Substitutions in a minibinder against a putative pre-16S rRNA nuclease

The binder covers a surface of the putative pre-16S rRNA nuclease from Actinoplanes where a loop and a short strand lie beside a helical region, mixing nonpolar side chains with charged and polar ones. It is a 92-residue minibinder that meets this surface mainly through two helices. All structures and binding effects described here are computed predictions, not laboratory measurements.

Target sequence: MSAWSRGRRLAVDVGKVRVGVAISDPDGILATPLVTVARDMGAAPDVVPRDIAELVRLVGEHEVVQIVVGLPVRLNGREGDAAIDIRAYAGRLEHAVGQVPIVLADERMSTVVATRRLAERGVRGKRQRAVVDQAAAVEILQSWLDAQRRQTR

Starting binder, which serves as the first lead: NADEIKEIIRKEVRRQLKIMEESGMSKEDAEENLEGWLKMIKELRDALIEEFEDDEDEDEEKKDKLNEFFDKMVDDLKKFMDVIEKEDDEED

Co-folded model of the target and the binder:
């Protein structure tokens, strides 16, 4: 019952300039694309960044009970600069949402790496990138949901 | 290129439809899920169409092919939504 109570989960694929967002049904069966949010790189230190504020709004609107943040881990198990940035982002989000738990999901067990590689090679323009970011967030969330079910059985 | 992105989305949509059939997910949750996917599919189609020049015959043929691909995917989703609505009415 610890991590698997009924309620929607929200997942984020945190990139350098954009955050892809996916959300689940209340029973945690399926992930659905939700939105892509531009990262606010210019917020003053005492101002909540606009992207963080939007995620907080979405968490409230959808009554999210858990947030899943995708974490890129190299095949050898080590973390690079992207993982450092993502952990910092998760910390800011955790501070802003308050009591909603945040978990970091190891991306090695999902298809998200392949999706990102295809996007880097074939995607042109902001609109296509936004769609791919949401697809990546769906892959992160769906893999995590599937893994959680296996662990609770 | 665009073919790879389309296939990623197509595969995930097929996975979603199969899981919805097997899961016993509520009609309301299934419809919400499908609406979210429809929104992203339309956004992807529009984004891919933006790359083409209207005045080239080769681009027009590629646009038609893209539209046919997405139209079929949207039709599949809408037909599934209709099936869900009918099952709910009949279970009363």

1. What does G36A+W37Y do in binder helix 2, where G36 grazes target T32 and P33, and W37 rests against target P33 and V138? Predicted affinity decreases sharply. The variant cannot be placed reliably on the target, so its contacts are unknown, and this pair alone cannot show which substitution is responsible.

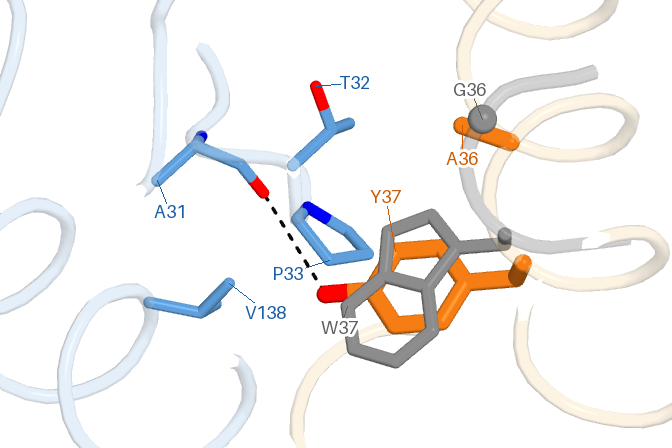
W37Y+G36A beside target A31, T32, P33 and V138, with old side chains in gray, new ones in orange and target residues in blue. Throughout, dashed lines are the polar contacts of just the one model drawn; the discussion ignores those that don't recur across predictions.

2. How does W37Y fare alone, replacing the tryptophan that lies against target P33 and V138? It is far inferior to the current lead by the score, again with no dependable binding arrangement. In this setting, the smaller, more polar ring may be a poor replacement for the broad indole.

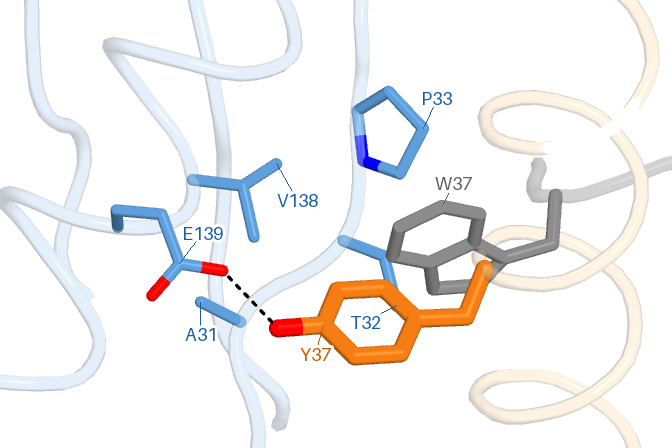
W37Y with target A31, T32, P33, V138 and E139.

3. Binder N33, in helix 2, touches target L30 and hydrogen bonds to target T32. What follows from N33Y? There is a large decrease in predicted affinity, and the starting design stays. The binder's placement becomes uncertain, perhaps because an aromatic ring is too bulky so near the target strand.

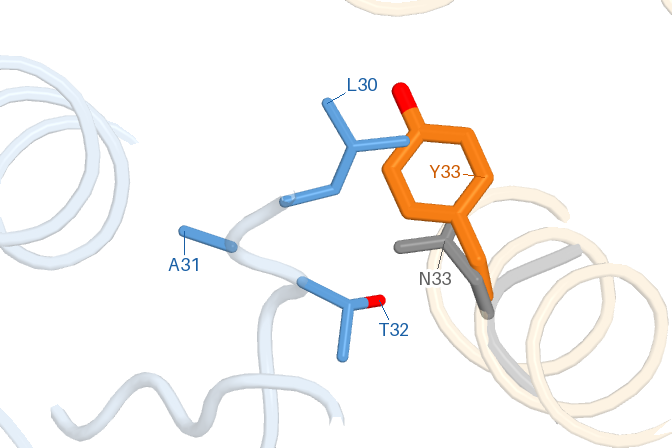
N33Y with target L30, A31 and T32.

4. What if N33A replaces that same asparagine, with its contacts to target L30 and T32? Predicted affinity increases, and this variant becomes the current lead. A33 only brushes those two residues. Elsewhere, binder I5 gains target Q128, binder I19 gains target Q142, and binder E12 shifts from target V138 to E139. Binder E4 leaves target L118, and binder Q16 loses its hydrogen bond to the target A31 backbone. A small side chain may let the whole binder settle differently.

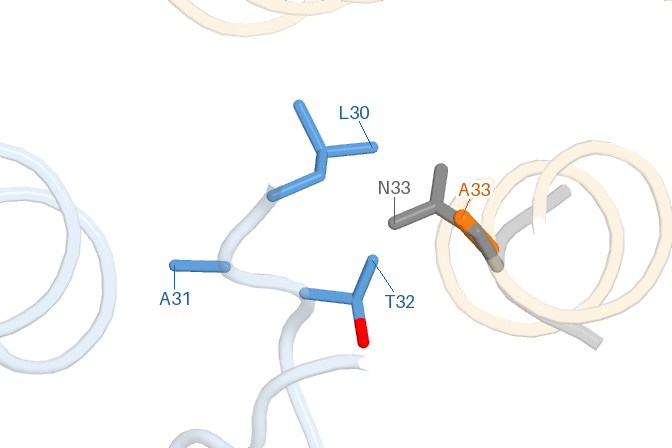
N33A with target L30, A31 and T32.

5. Binder R15, in helix 1, now just reaches target T111 and E139, while binder W37 lies against target T32, P33 and V138. How does R15K+W37Y compare? It is superior by the score, and both substitutions are carried forward. K15 has no consistent partner, while Y37 touches target T32 and P33 and hydrogen bonds to the target A31 backbone. Given the earlier result for W37Y, binder A33 may make room for this bond, although a contribution from R15K cannot be excluded.

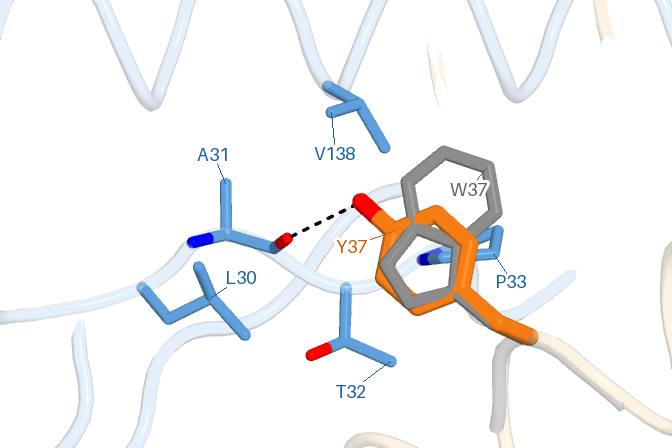
W37Y with target L30, A31, T32, P33 and V138.

6. What is the effect of M20V+E50D, given that M20 in binder helix 1 contacts target L30 and E50 in helix 2 forms a salt bridge with target R127? Predicted affinity decreases greatly. Both shorter side chains keep their partners, so the contacts do not explain the result. Valine and aspartate both favor helices less than the residues they replace, which might matter.

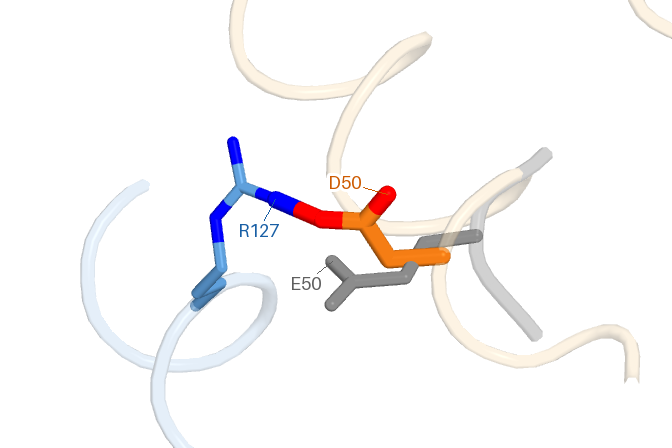
E50D with target R127.

7. Binder M40, in helix 2, sits against target P33 and V131. Where does M40F rank? By the score it is inferior to the current lead. F40 keeps both contacts and adds target Q134, but a rigid ring may fit this spot less comfortably than flexible methionine.

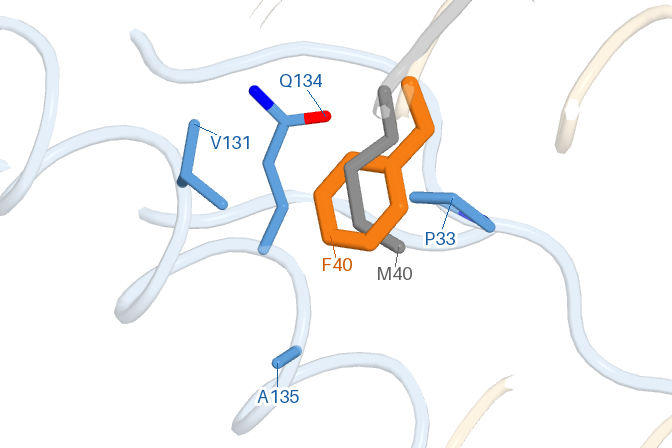
M40F with target P33, V131, Q134 and A135.

8. What happens with Q16L+E51D, when Q16 in binder helix 1 touches target L30 and E51 in helix 2 hydrogen bonds to target Q128? Predicted affinity decreases steeply. Both contacts survive, but binder Y37 loses its bond to the target A31 backbone. Leucine may disturb that polar neighborhood, though this variant does not separate the two substitutions.

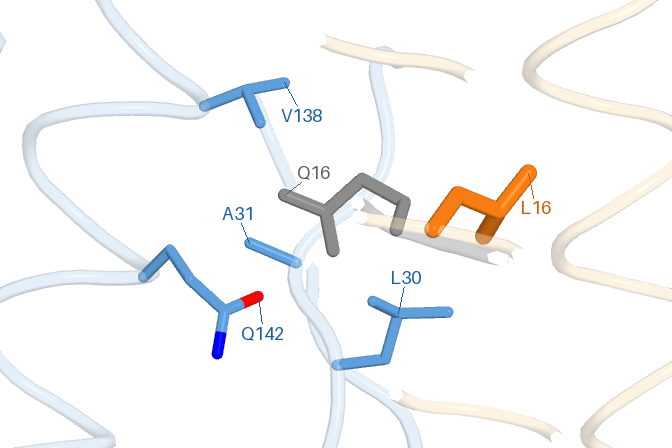
Q16L with target L30, A31, V138 and Q142.

9. Binder Y37 bonds to the target A31 backbone and leans on target T32 and P33. How does Y37H perform? The variant is far inferior by the score and has no trustworthy position on the target. Histidine can form hydrogen bonds, but is probably too short to reach where the tyrosine hydroxyl does.

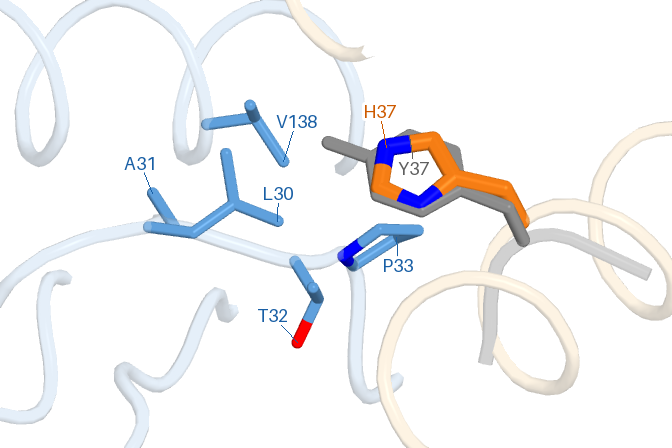
Y37H with target L30, A31, T32, P33 and V138.

10. And what of Y37E, at the same site against target A31, T32 and P33? Predicted affinity decreases by a wide margin, so tyrosine stays. No reliable complex emerges. Glutamate presumably gives up the ring's packing while bringing a charge to a largely nonpolar patch.

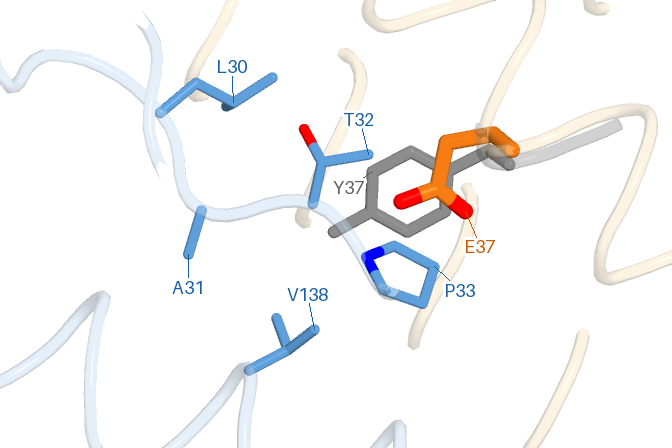
Y37E, laid onto the earlier design's pose, with target L30, A31, T32, P33 and V138.

11. Binder Q16 rests on target L30 in the current lead. What does Q16R bring? The result is inferior by the score. R16 touches target L30 and Q142, and binder E12 and S23 pick up target E139 and I29, respectively, but binder I5 loses target Q128 and V132. The longer side chain may tilt helix 1, loosening its N-terminal end.

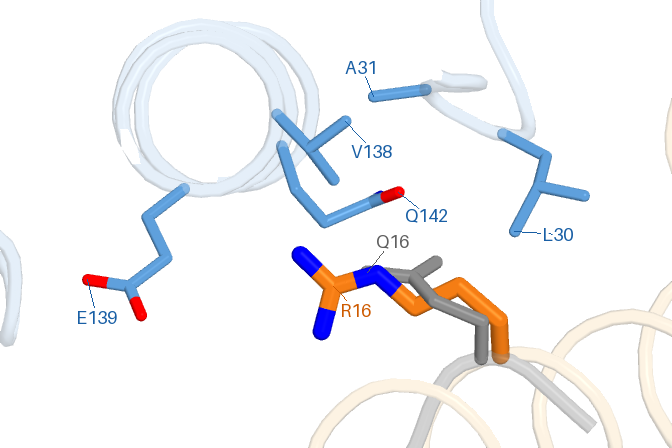
Q16R with target L30, A31, V138, E139 and Q142.

12. How does E12I change matters in binder helix 1, where E12 lies close to the likewise negative target E139? Predicted affinity increases, making this variant the current lead. I12 nestles against target A135 and E139, binder I5 gains target L118, and binder Q16 hydrogen bonds to target Q142 and the target A31 backbone. Exchanging charge repulsion for nonpolar contact probably lets the helix sit more snugly.

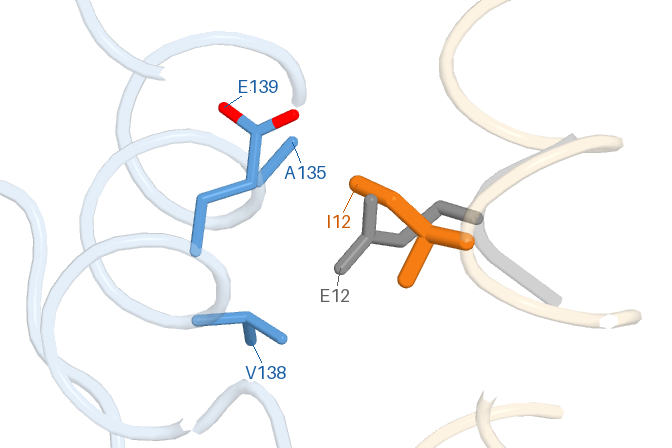
E12I with target A135, V138 and E139.

13. Binder G36 makes only glancing contact with target T32 and P33. What does G36A do alone? Predicted affinity is about the same, and glycine is retained. A36 meets target T32 and binder I8 gains target T115, while salt bridges from binder D46 to target R127 and binder E51 to target R124 disappear. The gains and losses may cancel.

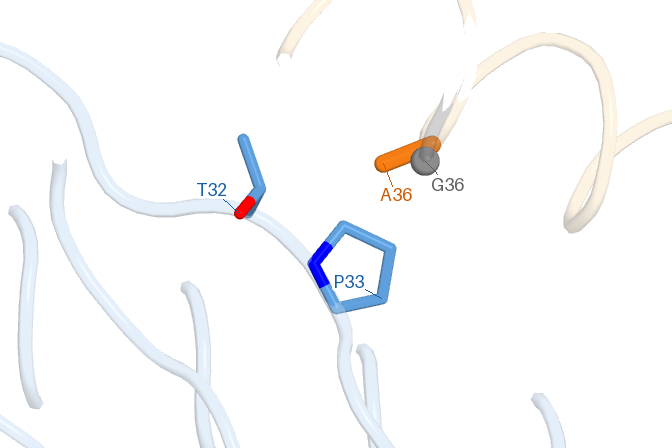
G36A with target T32 and P33.

14. Binder K15 skims target Q142 and D146, while binder E51 forms a salt bridge with target R124 and a hydrogen bond with target Q128. Where does K15R+E51D land? It is roughly level by the score and is not adopted. R15 pairs with target E139, and D51 keeps only target Q128. Binder I9 loses target V131, and binder D46 loses its bridge to target R127. Tolerance of E51D here hints that Q16L was the costly part of variant 8, though the backgrounds differ.

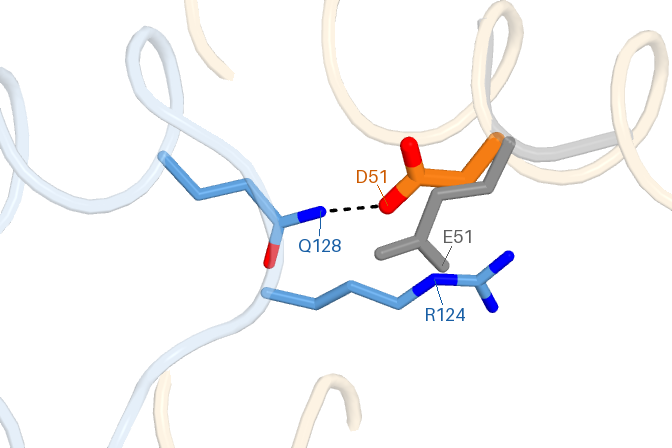
E51D with target R124 and Q128.

15. What does K15R do by itself, replacing the lysine near target Q142 and D146? Predicted affinity is essentially unchanged, and the current lead stands. R15 forms a salt bridge with target E139, while binder E51 loses its bridge to target R124. This may be an even trade, and it suggests that R15K was not the main source of the gain in variant 5.

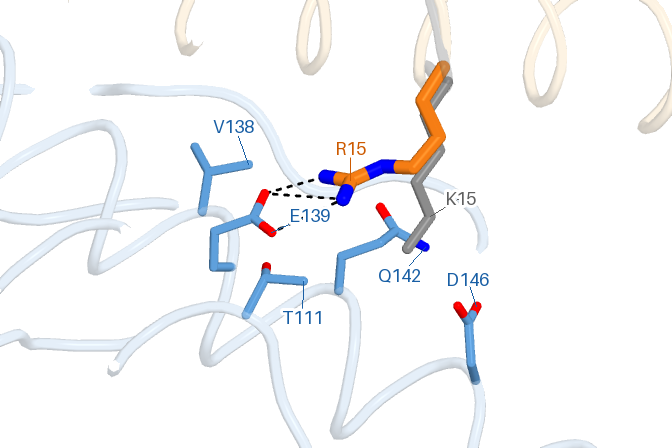
K15R with target T111, V138, E139, Q142 and D146.

The best design overall is variant 12, which carries E12I+R15K+N33A+W37Y. It is far superior to the start by the score, and its interface is predicted with confidence.

Final sequence: NADEIKEIIRKIVRKQLKIMEESGMSKEDAEEALEGYLKMIKELRDALIEEFEDDEDEDEEKKDKLNEFFDKMVDDLKKFMDVIEKEDDEED

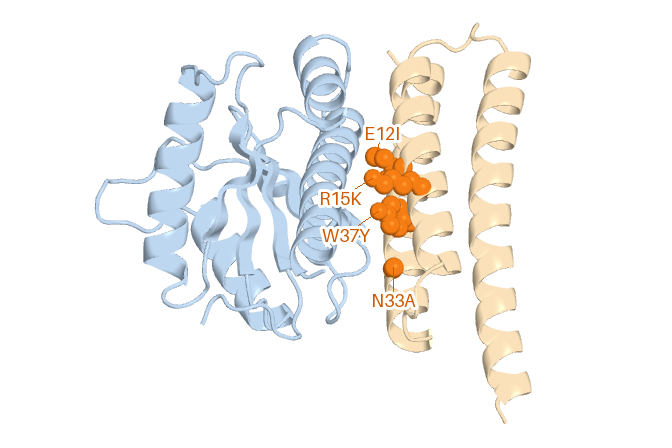
The whole final complex, with the target in pale blue, the binder in pale orange and side chains that differ from the start as orange spheres.

Along the target's loop and strand, the predictions favor a small alanine at binder position 33 together with tyrosine at 37, which bonds to the target A31 backbone. They also favor glutamine at 16, bonding to that backbone and target Q142, and flexible methionine at 40. Against the target's helices, they favor nonpolar isoleucine at binder position 12. Binder I5, I8, I9, I19, M20, M25 and L44 supply further nonpolar contact, and acidic binder E43, D46, E50 and E51 face target R127 or R124, although none of these was varied alone. Binder position 15 accepts lysine or arginine, and 36 accepts glycine or alanine.

The predictions disfavor a negative charge at binder position 12, a bulky ring at 33 or 40, histidine or glutamate at 37, arginine and probably leucine at 16, and the pair M20V+E50D. They also disfavor tyrosine at 37 in the otherwise unchanged starting binder, so that residue is best chosen together with its neighbors.